# Side-chain changes in a nanobody against bacterial guanylate kinase

Target, bacterial guanylate kinase: MTNKGHLFVISGPSGVGKSTIIARILEQRPELLYSISYTSRPKRGQERDGVDYHFISEAMFKARIDAGKLTEWAEVHGHLYGTSATFIEKSLTEGNDVVLDIDVEGAKKLLSKYPEAISIFVVPPTMKELQERLSGRKTDSPDAVERRFKNARAEMAQVHFYDHVLVNDDLAEVVLKLDLIIDGLVKSPQTDDTVKSSRCKARES

Starting nanobody (VHH): QLQLVESGGGLVQAGGSMRLSCAASRNVEDFAVGWHRQAPGKQRELVAKIQKDIIRYADSVKGRFTISRDNTKNTVYLQMNSLKVEDTAVYYCAAYDPPRDVFYWGQGTQVTVSS

Modelled complex:
């Protein structure tokens, strides 16, 4: 019987480079599984169904809620987002490690349900550098860029909930740090028994 | 502080072998140590790393490259066999001290594989 796999929850503000980091770690670790989220929002630009998201109707999303197939879900800006309970549970039971990219509110819900999960928050080196990265996306209006930056600031205020904080300054360095976290070779001050016990109590309440 | 000095790079024919050495100025037994490379116009990428007894390789080098270390000499090695033109890059030794959250990088050594 193989040991249970581990769940790795990754959050960080839009524009921080989270998708690049995740793509690199998945390339280096072909055994590592990625949890593709469900959403009721329409596909945008070059997004692909079953790769970026499972794009489903709101009715189909609600059916998955009713069937207990989502471990967490939320409405964000008028659209539903959710995480597959079946995929995560099957993957972990089979001894596979799973990475997922989720916002702070989804992460809080997921961590209350999976208290042994390892949480990672990716931050920019400075907020100015994040602002420059967001402004460099020519497809967004100035109003959309400003809203994304405001949302990023709000997410940065939540970093203290996470086991690990990774600064995305040098891509090779941040990917190596993430690789070591997945191997269990970096201990977080927030992963001791006291922190884990507090999460279990919060889940019960 | 910690200094890392790479040696052993140079020109080699495709299909050939080469060994890189990385001399550390002090003991790095508890560090994550390894090799990265950067080809022209590309991002620096992991080649191989070792921490404690866990070793990982990039898929592109598995079966051809071997990382090892000698803690009595504070030296990390990369044995490169069956070299390909695609392996041409500047190779950097790296050491990461997780408790202190500090990276140390060597200056790099050029490896050029000719057809």
């Amino acid at each position: 019987m193989t040991n249970k796999g581990h769940l790795f929850v990754i959050s960080g503000p839009s524009g921080v480079g989270k998708s690049t980091i995740i793509a690199r770690i998945l390339e280096q670790r072909p055994e590592l599984l990625y949890s593709i989220s469900y959403t009721s929002r329409p596909k945008r630009g070059q997004e692909r169904d079953g790769v970026d998201y499972h794009f489903i109707s709101e009715a189909m999303f609600k059916a998955r809620i009713d069937a207990g197939k989502l471990t967490e879900w939320a409405e964000v800006h008028g659209h539903l987002y959710g995480t597959s309970a079946t995929f995560i549970e099957k993957s972990l039971t089979e001894g596979n490690d799973v990475v997922l990219d989720i916002d702070v509110e989804g992460a809080k819900k997921l961590l209350s349900k999976y208290p042994e999960a390892i949480s990672i928050f990716v931050v920019p080196p400075t907020m100015k550098e994040l602002q420059e990265r967001l402004s460099g996306r020519k497809t967004d209006s100035p109003d959309a860029v400003e809203r994304r930056f405001k949302n990023a600031r709000a997410e940065m205020a939540q970093v203290h909930f996470y086991d690990h904080v990774l600064v995305n300054d040098d891509l090779a360095e941040v990917v190596l740090k993430l690789d070591l976290i997945i191997d269990g070779l970096v201990k977080s001050p927030q992963t001791d028994d006291t922190v884990k016990s507090s999460r279990c109590k919060a889940r019960e309440s | 502080q910690l200094q890392l000095v790479e040696s052993g790079g140079g020109l080699v024919q495709a299909g050939g072998s080469m060994r890189l050495s990385c001399a550390a100025s002090r003991n790095v037994e508890d560090f994550a140590v390894g090799w990265h490379r950067q080809a022209p116009g590309k991002q620096r990428e992991l080649v191989a790393k070792i921490q404690k007894d866990i070793i990982r390789y990039a898929d592109s080098v598995k079966g051809r490259f071997t990382i090892s270390r000698d803690n009595t000499k504070n030296t990390v090695y990369l044995q490169m066999n069956s070299l390909k033109v695609e392996d041409t890059a500047v190779y950097y030794c790296a050491a990461y001290d997780p408790p202190r959250d500090v990276f140390y990088w060597g200056q790099g050594t050029q490896v050029t594989v000719s057809s």

The site centred on a target helix where hydrophobic Leu176 and Leu180 lay among charged Glu173, Lys177, Asp179 and Asp183. Leu185 and Val186 followed in a loop, and residues between Arg24 and Glu31 completed the surface. The nanobody met it with CDR2, CDR3, a little of CDR1 and part of its framework. Numbering is sequential along each chain and follows no antibody scheme.

All structures and binding outcomes here were predicted by computation, and none came from an assay.

## 1. Arg56→Gln/Tyr96→Val

This pair of changes was predicted to be severely damaging. In the starting nanobody, Arg56 of CDR2 formed salt bridges with target Glu31 and Asp183, while Tyr96 of CDR3 lay against target Leu176, Lys177 and Leu180. The mutant could not be placed reliably on the target, and this result alone could not divide the blame.

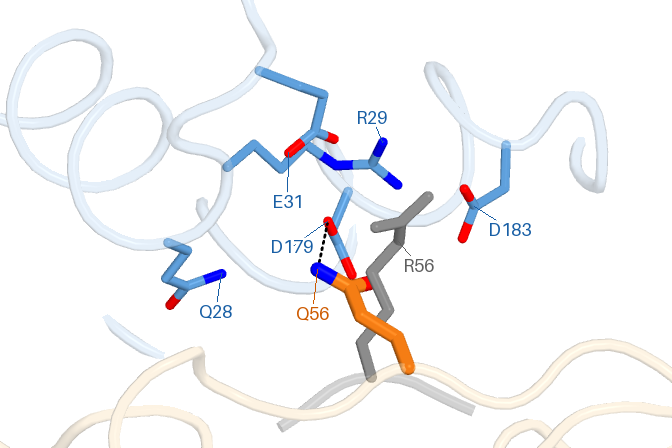
Arg56→Gln near target Arg29, Glu31, Asp179 and Asp183, with the old side chain gray, the new one orange and target residues blue. Dashes in these pictures mark polar contacts in a single prediction; a bond that most other predictions lack is treated as absent in the text.

## 2. Tyr96→Gly

Glycine at position 96 was far inferior to the start by the score, and no dependable complex emerged. Removing the ring probably left the target's Leu176 and Leu180 without a hydrophobic partner of sufficient size.

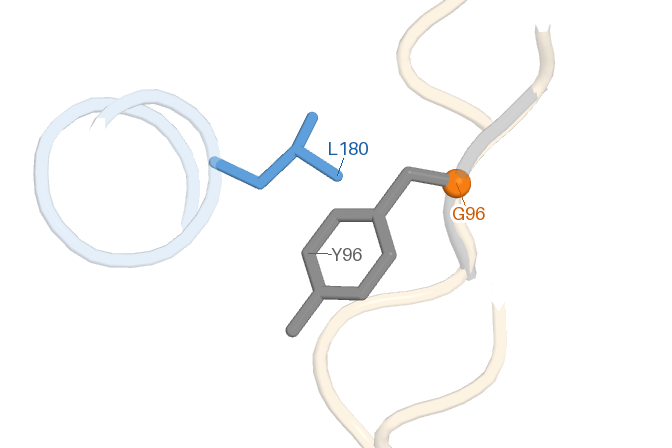
Tyr96→Gly near target Leu180, with the old binder superimposed on the new pose.

## 3. Tyr96→His

Histidine was also predicted to be highly damaging, and the binding geometry became uncertain. Its ring is smaller and more polar than tyrosine's, so it may have covered the target's leucines poorly.

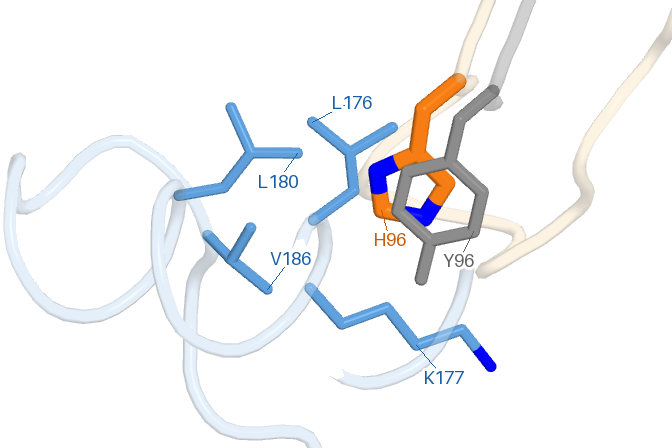
Tyr96→His with target Leu176, Lys177, Leu180 and Val186.

## 4. Phe103→Gln

By the score, this CDR3 mutant was greatly inferior. Phe103 had rested against target Glu173, Leu176 and Lys177, whereas the glutamine mutant found no convincing fit. Even charged residues have nonpolar stretches in their side chains, and a phenyl ring probably suited these better than a flexible amide.

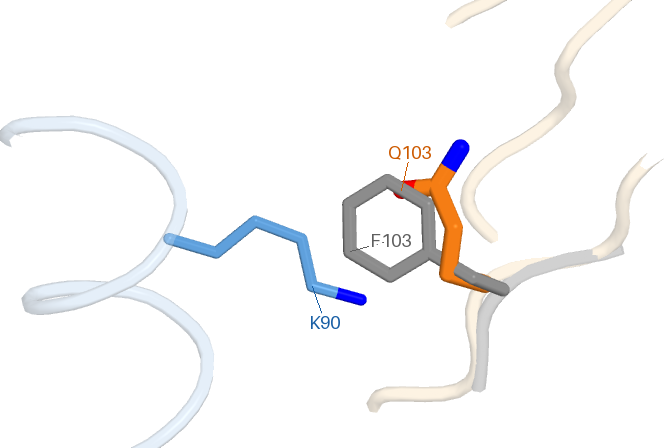
Phe103→Gln near target Lys90, with the old binder overlaid on the new pose.

## 5. Ala32→Tyr

Enlarging this CDR1 residue was predicted to be very damaging. Alanine had touched target Leu180. Tyrosine kept that contact, reached target Leu185 and hydrogen-bonded to its backbone, while the binder's Lys49 lost touch with Leu180. These contacts did not explain so large a setback.

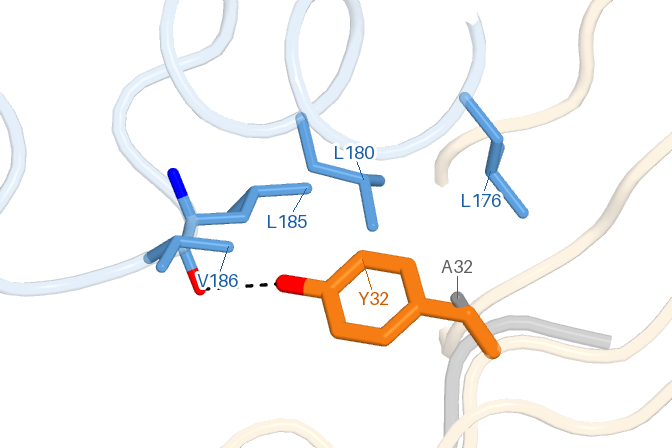
Ala32→Tyr among target Leu176, Leu180, Leu185 and Val186.

## 6. Tyr96→Asp

Aspartate made the design far inferior by the score, with no trustworthy placement. A short, charged side chain is costly to bury, and it was probably a poor substitute for a ring lying on the target's leucines, even with target Lys177 nearby.

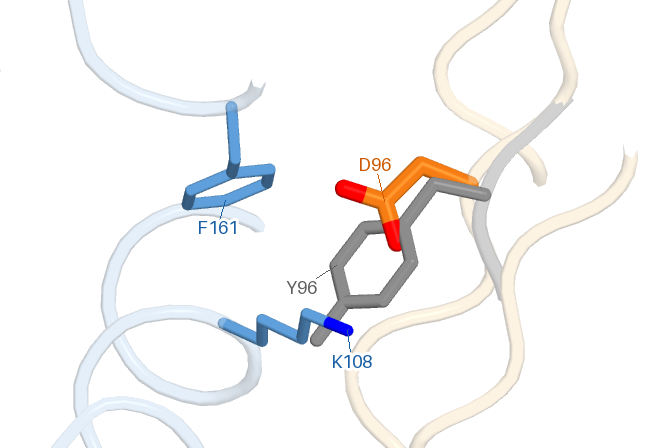
Tyr96→Asp near target Lys108 and Phe161, with the old binder superimposed on the new pose.

## 7. Ile54→Arg

This CDR2 change was predicted to be tolerated but brought no clear gain, so it was not kept. Like isoleucine, arginine contacted target Asp183 and Leu185, and it added a salt bridge to Asp183. The cost of taking water away from the charges may have cancelled their attraction.

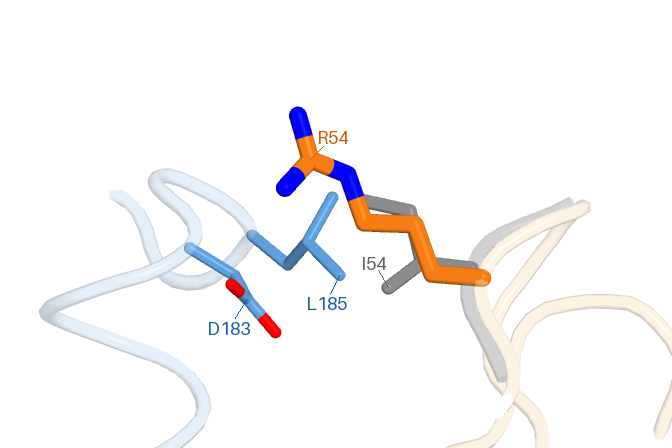
Ile54→Arg beside target Asp183 and Leu185.

## 8. Phe103→Arg

Arginine at position 103 was predicted to be strongly damaging. It might in principle have paired with target Glu173, but the model gave no reliable complex. A positive charge apparently could not replace the ring's fit against the helix.

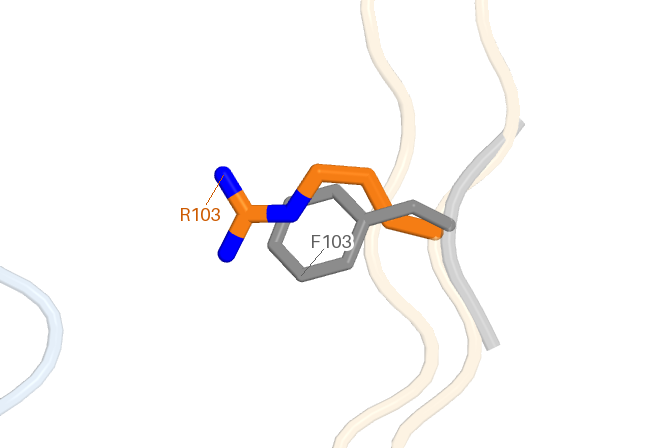
Phe103→Arg, with the old binder overlaid on the new pose and no target residue near enough to draw.

## 9. Ile54→Glu

Glutamate was predicted to be tolerated, about level with the start, which remained the best design so far. It kept the contact with target Leu185 and lost that with Asp183. Since opposite charges fared alike, charge seemed to matter little here.

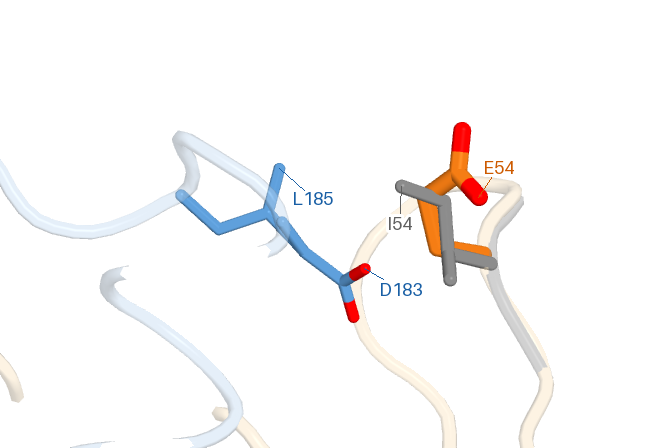
Ile54→Glu beside target Asp183 and Leu185.

## 10. Tyr96→Phe/Phe103→Tyr

Exchanging these aromatic residues gave a mutant far inferior by the score. Both original rings had lain on the target helix, and removing a hydroxyl from one while adding it to the other left the docking uncertain. At least one position seemed to need more than an aromatic ring, though neither change was tested alone.

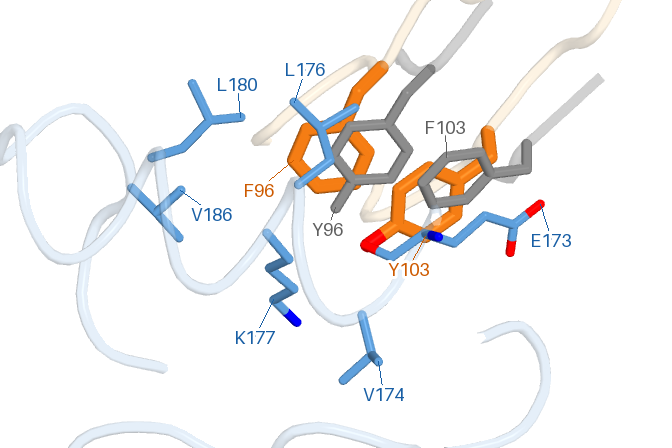
Tyr96→Phe/Phe103→Tyr with target Glu173, Leu176, Lys177 and Leu180.

## 11. Lys49→Pro/Phe103→Leu

Together, these changes were predicted to be severely damaging. Lys49 of CDR2 had formed salt bridges with target Asp179 and Asp183, and the mutant had no credible binding mode. Proline may have distorted the binder's backbone, leucine may have filled the place of Phe103 poorly, or both.

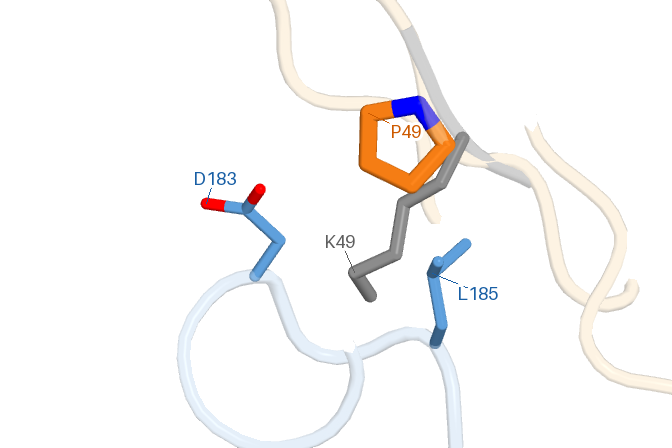
Lys49→Pro near target Asp183 and Leu185, with the old binder superimposed on the new pose.

## 12. Lys49→Asn

Asparagine was predicted to be advantageous, and this mutant became the best design so far. It gave up lysine's salt bridges to target Asp179 and Asp183 and its contact with Leu180. Instead it touched target Leu176, which the binder's Tyr96 no longer reached.

The contacts alone did not account for the gain. One possibility is that a compact, neutral residue was easier to accommodate beside the leucines than a long, charged one.

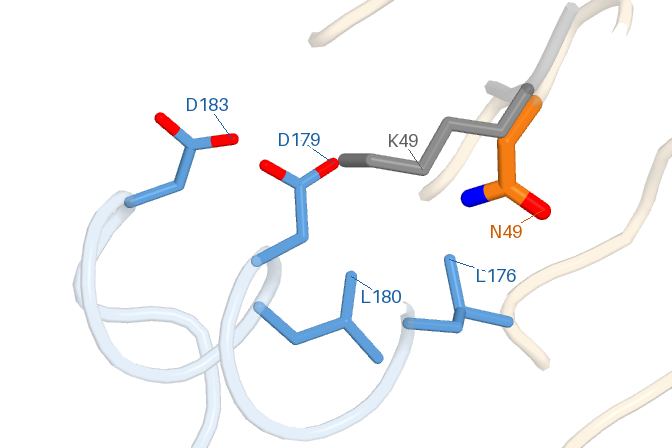
Lys49→Asn with target Leu176, Asp179, Leu180 and Asp183.

## 13. Phe103→His

Against the Asn49 design, this mutant was far inferior by the score and could not be positioned with confidence. Histidine preserved a flat ring, but was probably too small or polar for the surface formed by target Glu173, Leu176 and Lys177.

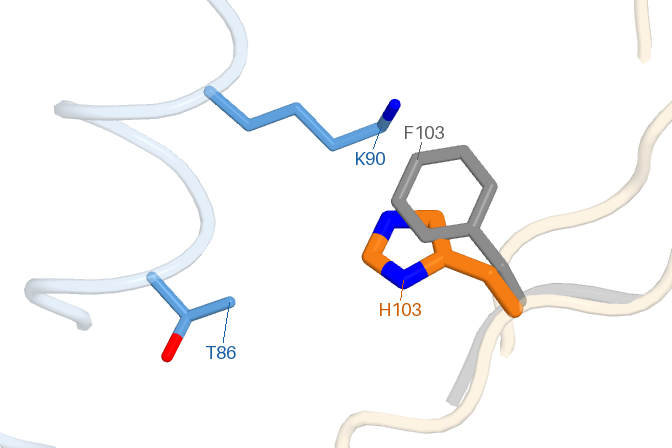
Phe103→His near target Thr86 and Lys90, with the old binder overlaid on the new pose.

## 14. Gln51→Leu/Ile54→Val

This CDR2 pair was superior by the score, and both changes joined Asn49 in the best design so far. Gln51 had touched only target Leu185, whereas leucine also reached Leu180, which the binder's Ala32 ceased to contact. Valine stayed against Leu185, as isoleucine had. Better hydrophobic coverage was a plausible cause, but neither change could be credited separately.

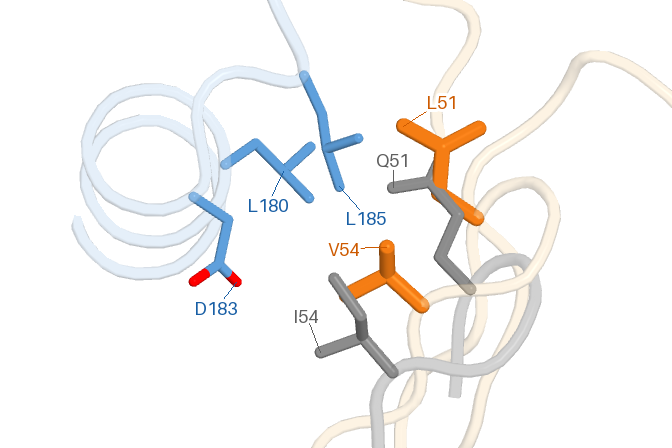
Gln51→Leu/Ile54→Val with target Leu180, Asp183 and Leu185.

## 15. Arg56→Gln

Made on its own, this change was predicted to be highly damaging. In the best design so far, Arg56 formed salt bridges with target Asp179 and Asp183, despite lying against the like-charged target Arg29. With neutral glutamine no dependable complex emerged, suggesting that the bridges outweighed any repulsion.

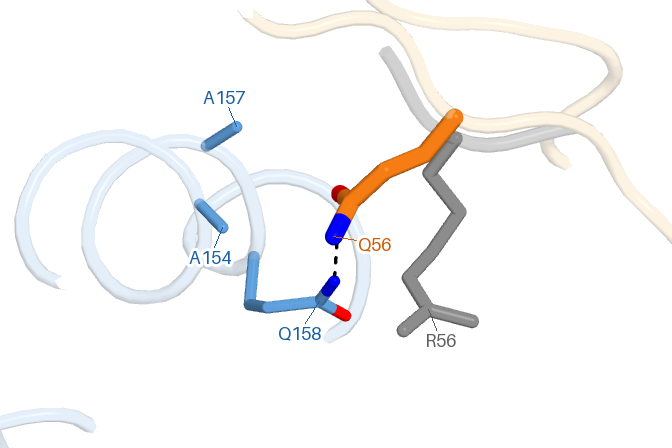
Arg56→Gln near target Ala154, Ala157 and Gln158, with the old binder superimposed on the new pose.

## 16. Asn49→Lys/Arg56→Lys

The double lysine mutant was inferior by the score and was dropped. Lys49 regained its salt bridges to target Asp179 and Asp183 and touched Leu176 and Leu180, while the binder's Tyr96 returned to Leu176. Lys56 kept the bridge to Asp183 but lost Asp179, and stayed near target Arg29 without resting against it. The decline could have come from undoing the earlier gain at position 49, from losing arginine's broad charged group, or from both.

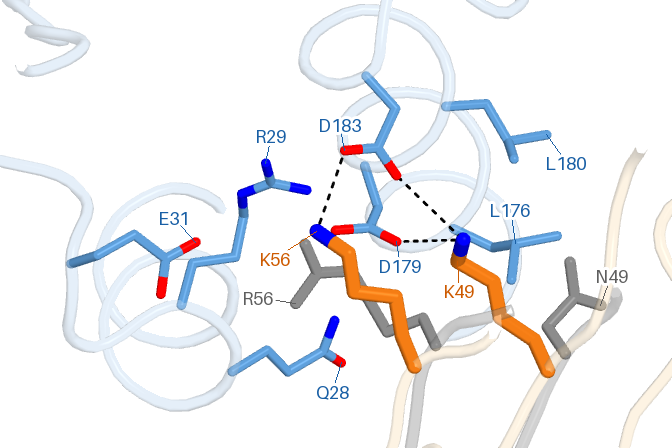
Asn49→Lys/Arg56→Lys with target Arg29, Leu176, Asp179, Leu180 and Asp183.

## 17. Pro99→Ile/Phe103→Asn

These CDR3 changes were predicted to be very damaging, leaving no reliable placement. Pro99 had made no consistent target contact, while Phe103 had lain on the helix. Loss of the phenyl ring would fit the earlier results, although replacing proline may also have altered the loop.

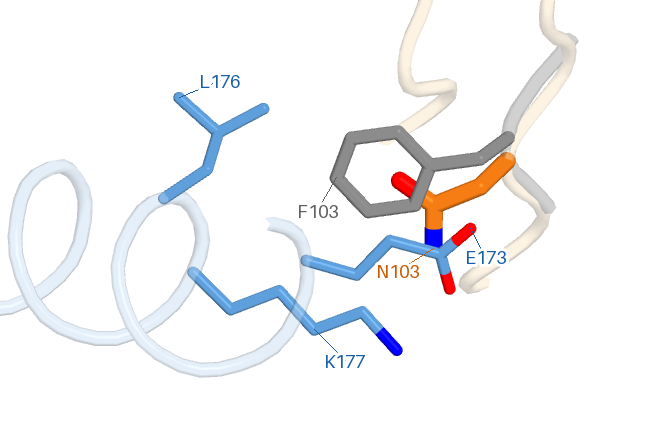
Phe103→Asn with target Glu173, Leu176 and Lys177.

## The resulting design

The best design overall carried Lys49→Asn/Gln51→Leu/Ile54→Val. It was far superior to the start by the score, and its interface was predicted with confidence.

Final nanobody: QLQLVESGGGLVQAGGSMRLSCAASRNVEDFAVGWHRQAPGKQRELVANILKDVIRYADSVKGRFTISRDNTKNTVYLQMNSLKVEDTAVYYCAAYDPPRDVFYWGQGTQVTVSS

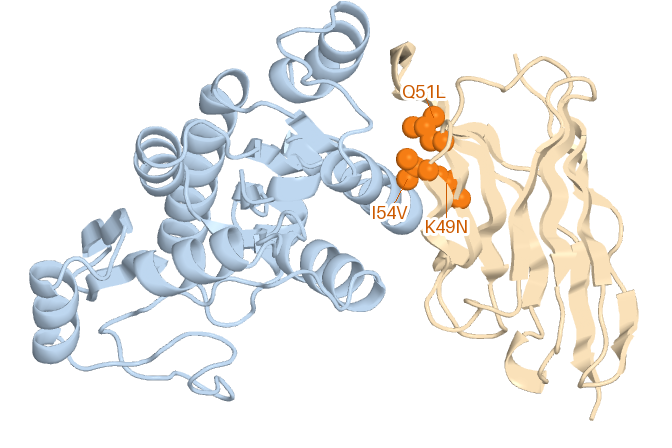
The whole final complex, with the target pale blue, the binder pale orange and side chains that differ from the start as orange spheres.

## What this target wants from a binder

The predictions favored Tyr96 and Phe103 in CDR3, the first against target Lys177 and Leu180 and the second against Glu173, Leu176 and Lys177. They also favored arginine at binder position 56, paired with target Asp179 and Asp183. The binder's Asp101 formed a salt bridge with target Lys177, and its Trp105 hydrogen-bonded to target Glu173, though neither was varied.

Around the target's leucines, the preferred binder residues were a compact, neutral Asn49 and the hydrophobic pair Leu51 and Val54. Position 54 accepted either charge in the starting design, without benefit.

The predictions argued against replacing either CDR3 ring, even with histidine, neutralizing Arg56, or putting a bulky tyrosine at position 32. An extra salt bridge or hydrogen bond was not in itself a sign of stronger predicted binding.